# Side-chain swaps in a nanobody against a DUF1844 protein

The target was a DUF1844 domain-containing protein from a Planctomycetota bacterium.

Target sequence: MTETDTTTDFRLFAQKLALQGFYALGILEVPGAPKQEDPNLAAATMVIGDLMLLRDKTEGNLTDGESMTLDKFISDLQFQFLEVSKAQEGGTEESETP

Starting nanobody, numbered sequentially along its chain: EVQLVESGGGLVQPGGSLRLSCAASGFTISDYGMSWVRQAPGKGLEWIGRIDTDGSTNYNPSLESLVTISRDNSKNTLYLQMNSLRAEDTATYYCARVYELELLIGGYYIKDVWGQGTTVTVSS

Backbone model:
């Protein structure tokens, strides 16, 4: 069964983006287990930035539930970004505010 | 302080078996999902499997017939049993504590605490 049985939902779209961020951080566990890449903080920064842009461009046009979901995904990614950055202390991290 | 310490690695012959341990401190192992991951020399991380809080397990399909994950809650210790070992199973093996992301569609986990790893070498 393919994904076409599910209607488009803004929260699912936001989740797809957030998952890319968690994957870029190298911390997302995928059932069925493809190899996971090392952390890519630059890619994670871009995903966080994309979500923040989405939040800015949808301001005033989201339901309360949609807005809370988007805010939660941004906050969760920012938290994990900081945790991964700490673990890579002394690495080649480029300074980007997520 | 939350820590995970792997042990039990070493040299083993092809076709042999080995049991790795992961001792947890600073938290109760049965309250979390726990995973095993490995990294062969010069390669990326490869997920082995996870044991959930209810004791159910999920494995990498390519490794499912070779590995078994278990835990002993009285010792706060996670185990990885590996059988029929091959040269390609040479790697550093890590355990990790995991939790499930709160998402609209669930089933996605993050590894938030890692051990330092134990090295397994499969060689004659």
């Amino acid at each position: 069964m393919t994904e076409t049985d599910t209607t488009t939902d803004f929260r699912l779209f936001a989740q797809k983006l957030a998952l890319q961020g968690f994957y870029a951080l190298g911390i997302l566990e995928v059932p069925g287990a493809p190899k996971q890449e090392d952390p890519n903080l630059a890619a994670a920064t871009m995903v966080i930035g994309d979500l923040m842009l989405l939040r800015d461009k949808t301001e005033g046009n989201l339901t309360d539930g949609e807005s809370m979901t988007l805010d939660k995904f941004i906050s969760d990614l920012q938290f994990q970004f900081l945790e991964v950055s700490k673990a890579q202390e002394g690495g080649t991290e480029e300074s980007e505010t997520p | 302080e939350v820590q995970l310490v792997e042990s039990g690695g070493g040299l083993v012959q092809p076709g042999g078996s080995l049991r790795l341990s992961c001792a947890a401190s600073g938290f109760t192992i049965s309250d979390y999902g726990m995973s095993w991951v490995r990294q062969a020399p010069g390669k990326g991380l490869e997920w082995i499997g996870r044991i959930d809080t209810d004791g159910s397990t999920n494995y990498n399909p390519s490794l499912e017939s070779l590995v078994t994950i278990s835990r002993d809650n009285s010792k706060n210790t996670l185990y990885l049993q590996m059988n029929s070992l091959r040269a390609e199973d040479t790697a550093t093996y890590y355990c990790a504590r995991v939790y499930e992301l709160e998402l609209l569609i669930g089933g996605y986990y993050i590894k938030d605490v890692w051990g330092q790893g134990t090295t397994v070498t499969v060689s004659s």

Every structure and every change in binding described here came from computation rather than measurement.

## Round 1: Leu104Asp

Our model suggested that Leu104Asp enhanced recognition of the target. In CDR3, the binder's third hypervariable loop, leucine had rested against target Arg11 and Leu12 and hydrogen-bonded through its backbone to target Gln15. Aspartate only grazed Leu12, and binder Ile105 also lost its bond to Gln15. A negative charge might have suited the neighborhood of Arg11, but the contacts did not explain the gain. This variant became the current lead.

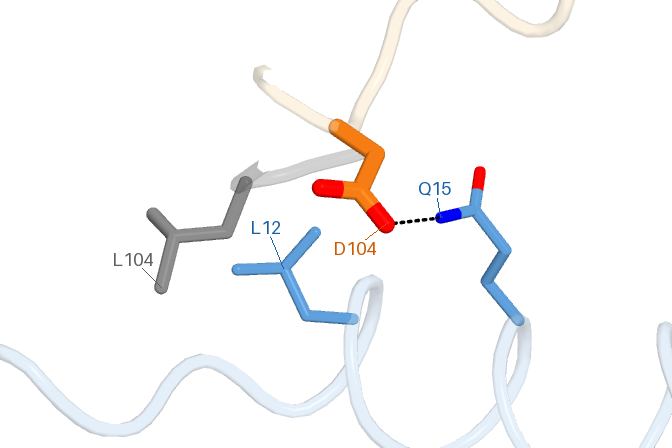
Leu104Asp beside target Leu12 and Gln15, with the old side chain gray, the new one orange and target residues blue. Each close-up shows one of several predicted models, with close polar atoms joined by dashes; the text follows the consensus of the predictions, so the two can differ.

## Round 2: Glu102Asp and Asp104Ile

Predicted binding after Glu102Asp and Asp104Ile was about the same as the current lead's. In CDR3, Glu102 had made no lasting contact, whereas the shorter aspartate lay against target Lys72. Isoleucine at 104 recovered the original leucine's contacts with target Arg11, Leu12 and Gln15. Other contacts came and went, so gains and losses may have canceled. Neither swap was kept.

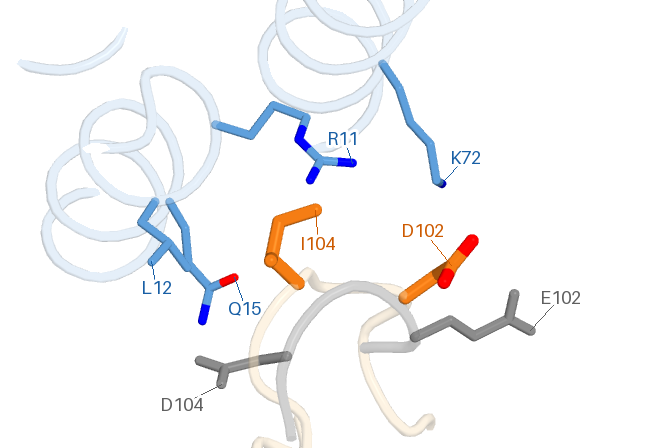
Glu102Asp and Asp104Ile with target Arg11, Leu12, Gln15 and Lys72.

## Round 3: Val98Tyr and Leu103Lys

In the Val98Tyr and Leu103Lys variant, predicted recognition was far poorer than in the current lead, and no reliable complex emerged. In CDR3, Val98 had only brushed target Glu29, while Leu103 had nestled among target Arg11, Leu12, Gln15 and Phe73. Lysine probably fitted badly on a partly hydrophobic patch beside an arginine, though the bulky tyrosine could also have been responsible. Both were dropped.

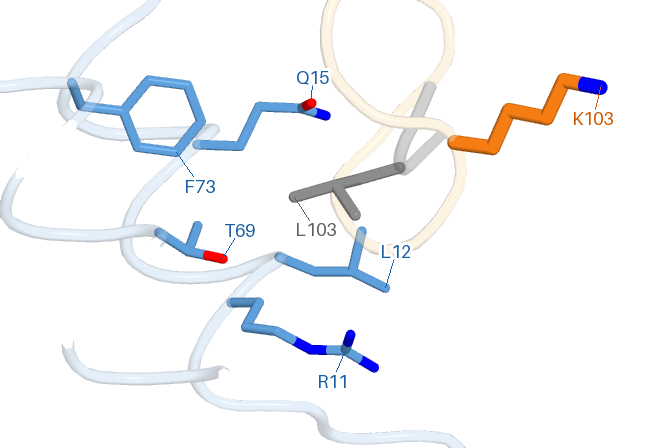
Leu103Lys among target Arg11, Leu12, Gln15, Thr69 and Phe73.

## Round 4: Leu103Asn, Ile110Met and Asp112His

Modeling suggested that Leu103Asn, Ile110Met and Asp112His severely hindered recognition, leaving the binder's placement uncertain. Within CDR3, Ile110 had sat against target Phe22, Ile27 and Leu28, and Asp112 had made a backbone hydrogen bond to target Gln80. Polar asparagine at 103 and flexible methionine at 110 may have loosened two hydrophobic contacts at once, but no swap could be singled out. The current lead stood.

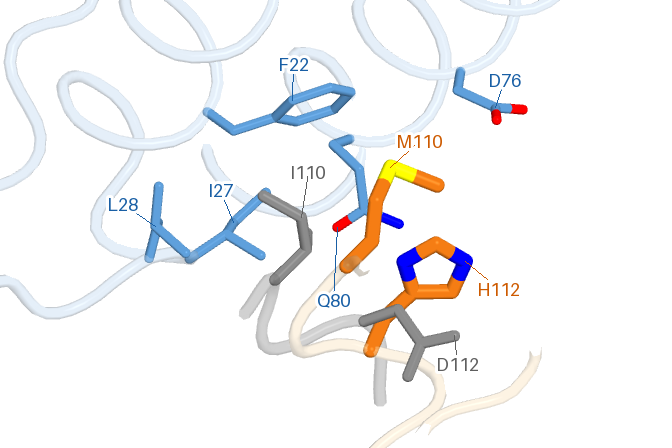
Ile110Met and Asp112His with target Phe22, Ile27, Leu28, Asp76 and Gln80.

## Round 5: Asp104Leu, Tyr108Phe and Lys111Met

Computed binding after Asp104Leu, Tyr108Phe and Lys111Met was weaker, so these CDR3 swaps were discarded. Leucine again touched target Arg11 and Leu12. Tyr108 had spanned target Leu19 and Leu28, but phenylalanine, lacking the hydroxyl, reached only Leu19. Methionine kept lysine's backbone bond to target Ile27, while the binder's framework lost its hold on target Pro34. Undoing the first round's swap plausibly contributed to the decline.

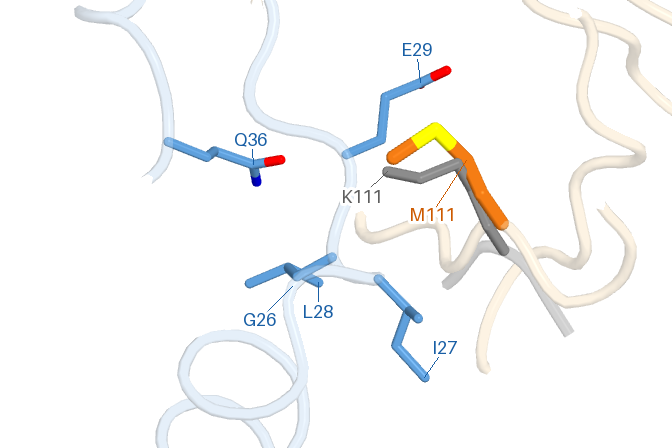
Lys111Met beside target Gly26, Ile27, Leu28, Glu29 and Gln36.

## Round 6: Arg50His and Asp104Ser

With Arg50His and Asp104Ser, modeled recognition was poorer than in the current lead. Binder Arg50, in CDR2, had formed a salt bridge with target Glu29; histidine, shorter and usually neutral, offered only a hydrogen bond. Serine at 104 gave up aspartate's faint touch on target Leu12. Losing the charge pair seemed the likelier cause, although it was not tested alone. Neither swap was retained.

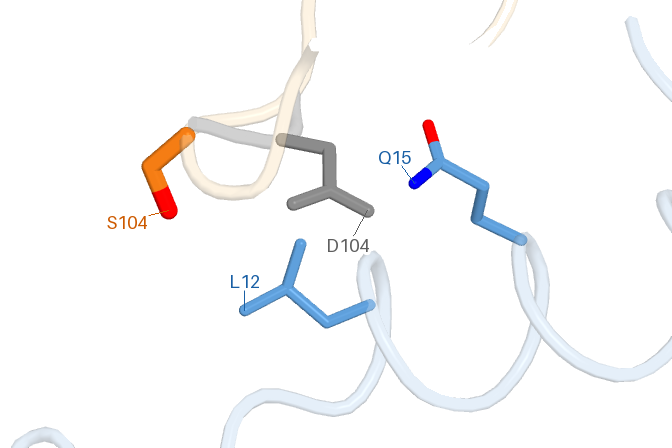
Asp104Ser near target Leu12 and Gln15.

## Round 7: Asp104Gly and Ile110Leu

Our model indicated that Asp104Gly and Ile110Leu greatly impaired recognition, and it found no convincing binding geometry. Glycine may have made CDR3 too flexible. Leucine is as large as isoleucine but branches farther from the backbone, which may have spoiled the fit against target Phe22, Ile27 and Leu28. The pair was set aside.

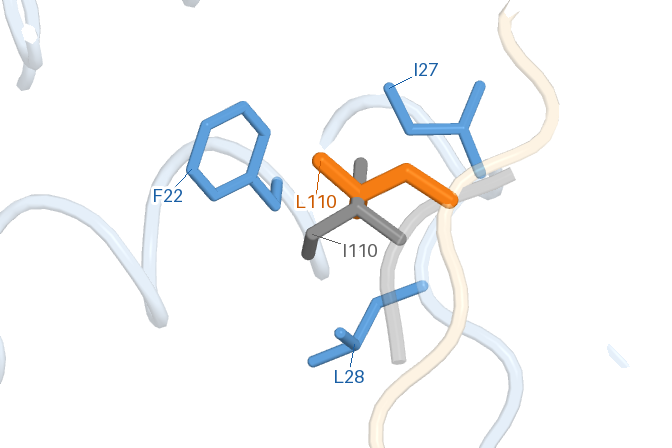
Ile110Leu with target Phe22, Ile27 and Leu28.

## Round 8: Tyr108Leu

Binding after Tyr108Leu alone was predicted to be far weaker, and the swap was rejected. The CDR3 tyrosine had lain across target Leu19 and Leu28; the variant gave no dependable structure to compare. Since leucine is also hydrophobic, this position probably needed the reach and flat face of an aromatic ring.

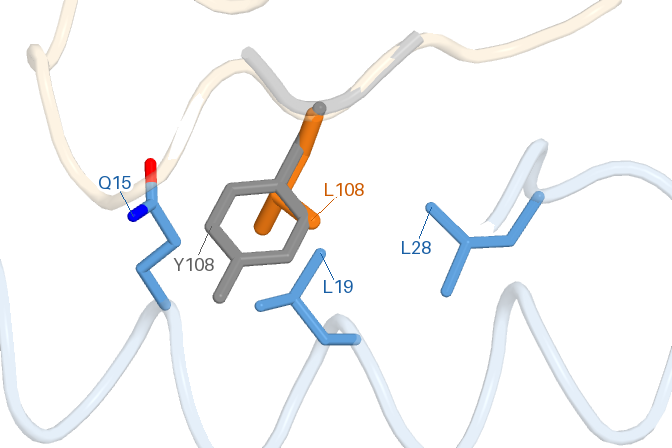
Tyr108Leu with target Gln15, Leu19 and Leu28.

## Round 9: Lys111Met

In the Lys111Met variant, computed recognition fell far below that of the current lead, and the binder could not be placed reliably. This CDR3 lysine had paired backbones with target Ile27 and leaned on target Ile27 and Glu29, where its positive charge may have helped. Yet the same swap had done less harm alongside two others in round 5, a difference the contacts did not explain. Lysine stayed.

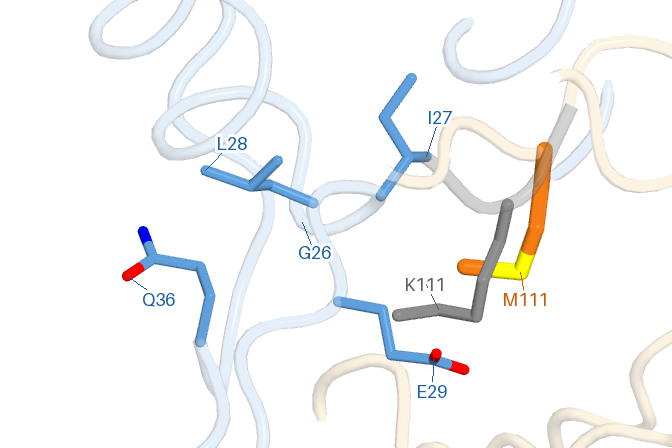
Lys111Met with target Gly26 through Glu29 and Gln36.

## Round 10: Arg50Glu and Asp112Gln

The model suggested that Arg50Glu and Asp112Gln sharply hindered recognition, with no trustworthy complex. Glutamate in CDR2 replaced the positive partner of target Glu29 with a like charge, probably turning attraction into repulsion. In CDR3, Asp112 had reached target Gln80 through a backbone bond, so the cost of changing its side chain was less clear. Both swaps were abandoned.

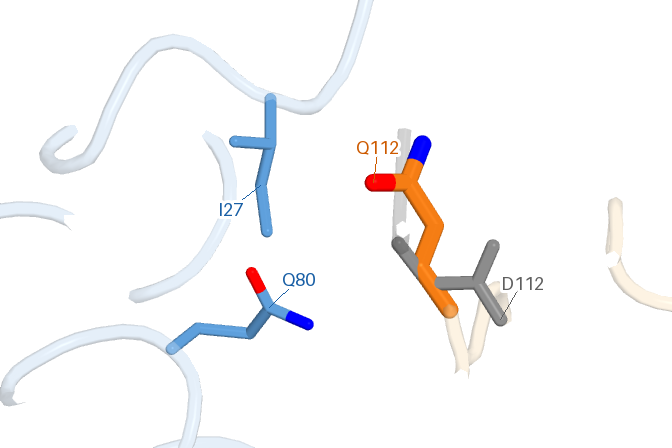
Asp112Gln near target Ile27 and Gln80.

## Round 11: Lys111Phe

Expected binding after Lys111Phe was much weaker, and the current lead was kept. The new contacts could not be established. Like methionine, phenylalanine removed a positive charge beside target Glu29, and its rigid ring may also have crowded the pairing between CDR3 and the backbone of target Ile27.

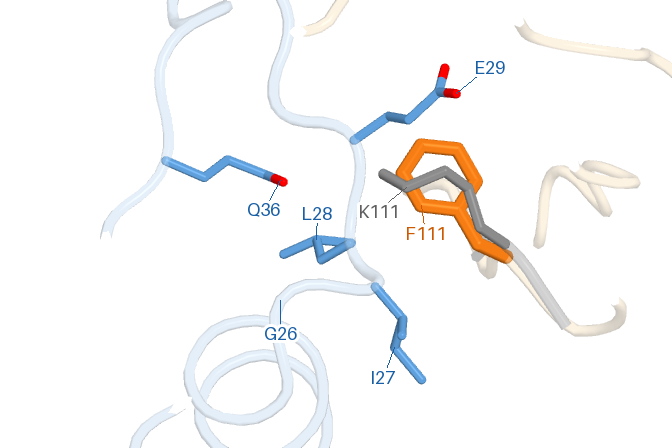
Lys111Phe with target Gly26 through Glu29 and Gln36.

## Round 12: Arg50Asn, Tyr108Phe and Tyr109Asn

In the variant carrying Arg50Asn, Tyr108Phe and Tyr109Asn, predicted recognition was far poorer, and no clear arrangement emerged. Asparagine at 50 could not supply a salt bridge to target Glu29. In CDR3, Tyr109 had rested on that same glutamate and paired with its backbone. Disturbing both partners probably hurt, and removing the hydroxyl at 108 may have added to the cost. None was carried forward.

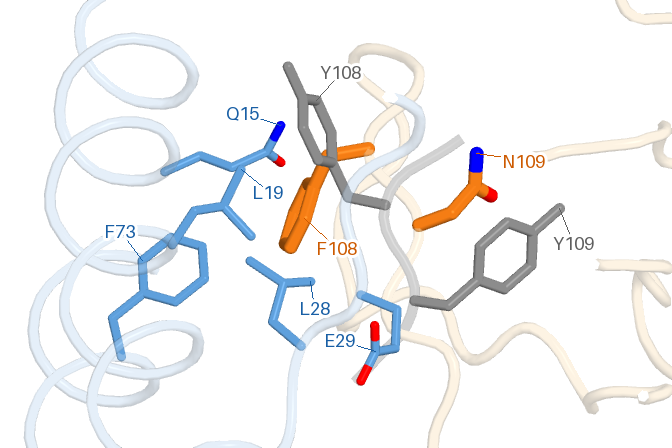
Tyr108Phe and Tyr109Asn with target Gln15, Leu19, Leu28, Glu29 and Phe73.

## Round 13: Gly107Thr and Ile110Tyr

Our model suggested that Gly107Thr and Ile110Tyr strongly hindered recognition, leaving the interface unresolved. Gly107 had scarcely met target Pro31, but glycine permits backbone turns that threonine resists, which might have mattered for CDR3. Tyrosine may also have been too large for isoleucine's place against target Phe22, Ile27 and Leu28. The current lead was unchanged.

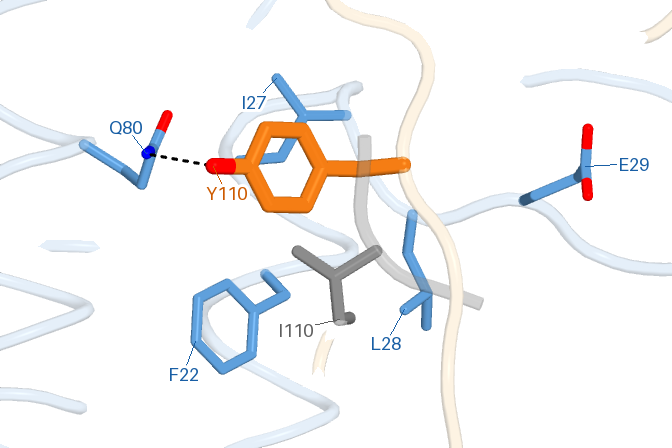
Ile110Tyr with target Phe22, Ile27, Leu28, Glu29 and Gln80.

## Round 14: Val98Ala, Tyr99Arg and Glu102Asp

Predicted binding after Val98Ala, Tyr99Arg and Glu102Asp was stronger. Tyr99 had lacked a stable partner in the current lead, whereas arginine formed a salt bridge with target Asp76, despite lying near the positive target Lys72. Alanine, like valine, just grazed target Glu29, and position 102 remained unengaged. Elsewhere, binder Leu101 regained target Phe22. The salt bridge was the most plausible benefit, though no variant isolated it. All three CDR3 swaps entered the current lead.

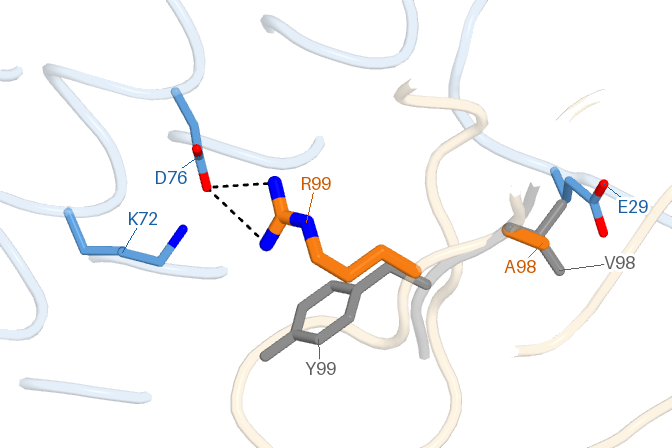
Val98Ala and Tyr99Arg with target Glu29, Lys72 and Asp76.

## Round 15: Asp104Pro and Tyr108Trp

In the Asp104Pro and Tyr108Trp variant, modeled recognition improved over the current lead. By then, Asp104 had formed a salt bridge with target Arg11, which proline exchanged for close packing against target Arg11 and Leu12. Tyr108 had been touching only target Leu19, while the larger tryptophan also covered target Leu28. Binder Ile105 recovered its backbone bond to target Gln15. A stiffer CDR3, a broader ring or both may have helped, and both swaps joined the current lead.

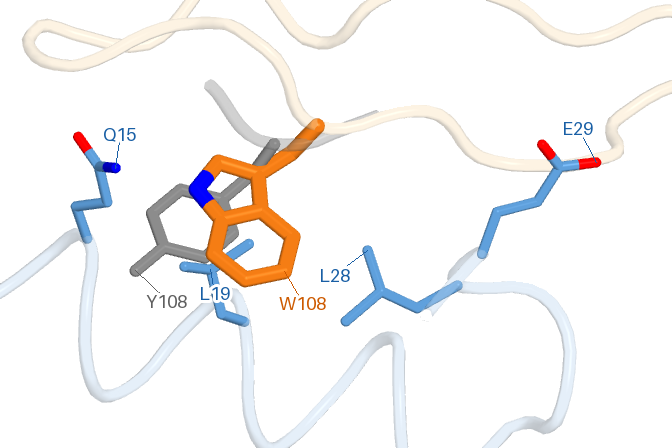
Tyr108Trp with target Gln15, Leu19, Leu28 and Glu29.

## Round 16: Ser35Asp

Modeling indicated that Ser35Asp greatly hindered recognition. Ser35, in the binder's CDR1, had hydrogen-bonded to target Glu29; aspartate instead put a negative charge beside it. Framework residue Trp47 also lost its packing against target Glu29 and Pro31. Because this swap came alone, repulsion between the two acids was a well-supported inference. Serine was retained.

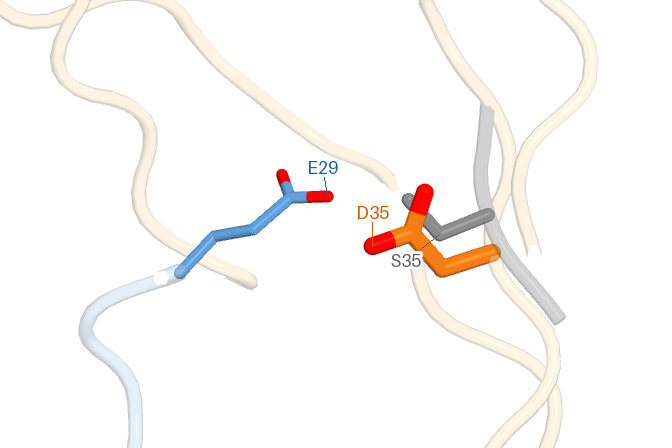
Ser35Asp beside target Glu29.

## Round 17: Ser35Thr, Ile105Thr and Trp108Gly

Computed binding after Ser35Thr, Ile105Thr and Trp108Gly was far weaker. Threonine at 35 preserved the hydrogen bond to target Glu29. In CDR3, threonine at 105 traded isoleucine's contact with target Leu12 for more contact with target Gln15, and glycine lost tryptophan's hold on target Leu19 and Leu28. The missing ring was the likeliest cause, in keeping with round 8, though the threonines could have contributed. None was kept.

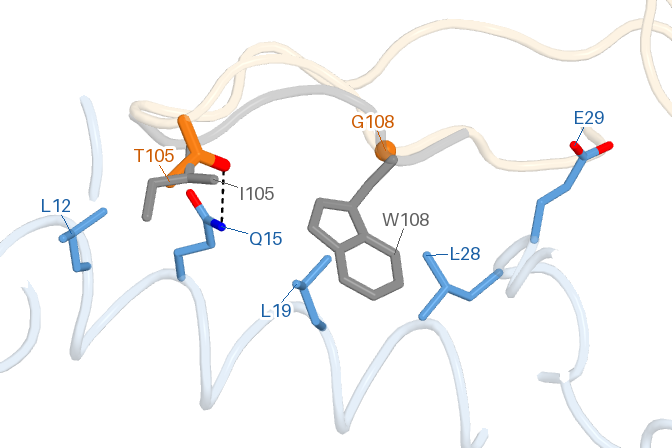
Ile105Thr and Trp108Gly with target Leu12, Gln15, Leu19, Leu28 and Glu29.

## What this target wants from a binder

The best design came from round 15 and was predicted to bind far better than the starting nanobody. It carried Val98Ala, Tyr99Arg, Glu102Asp, Leu104Pro and Tyr108Trp.

Final sequence: EVQLVESGGGLVQPGGSLRLSCAASGFTISDYGMSWVRQAPGKGLEWIGRIDTDGSTNYNPSLESLVTISRDNSKNTLYLQMNSLRAEDTATYYCARARELDLPIGGWYIKDVWGQGTTVTVSS

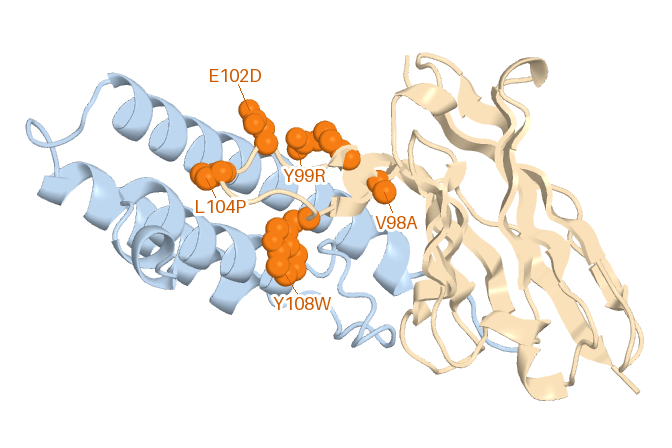
The final complex, with the target pale blue, the binder pale orange and side chains that differ from the start as orange spheres.

The predictions favored surrounding target Glu29 with hydrogen-bond donors and positive charge, supplied by binder Ser35, Trp47 and Arg50. Binder Tyr109 and Lys111 paired with the backbone of the same target loop, and framework Leu45 and Trp47 did likewise farther along it. Arginine at binder position 99 complemented target Asp76.

Against the target's helices, the favored side chains were hydrophobic: binder Leu101 and Ile110 on target Phe22, binder Leu103 on target Leu19 and Phe73, and binder Ile105 on target Leu12. A large aromatic at 108 bridged target Leu19 and Leu28. Position 104 was more permissive, with aspartate and proline each appearing in improved designs.

The predictions argued against acids at binder positions 35 and 50, hydrophobic replacements for Lys111 and loss of the ring at 108. They also disfavored polar residues at 103 and replacements for Ile110, although those swaps, like the ones at 50, were only seen in combination with others.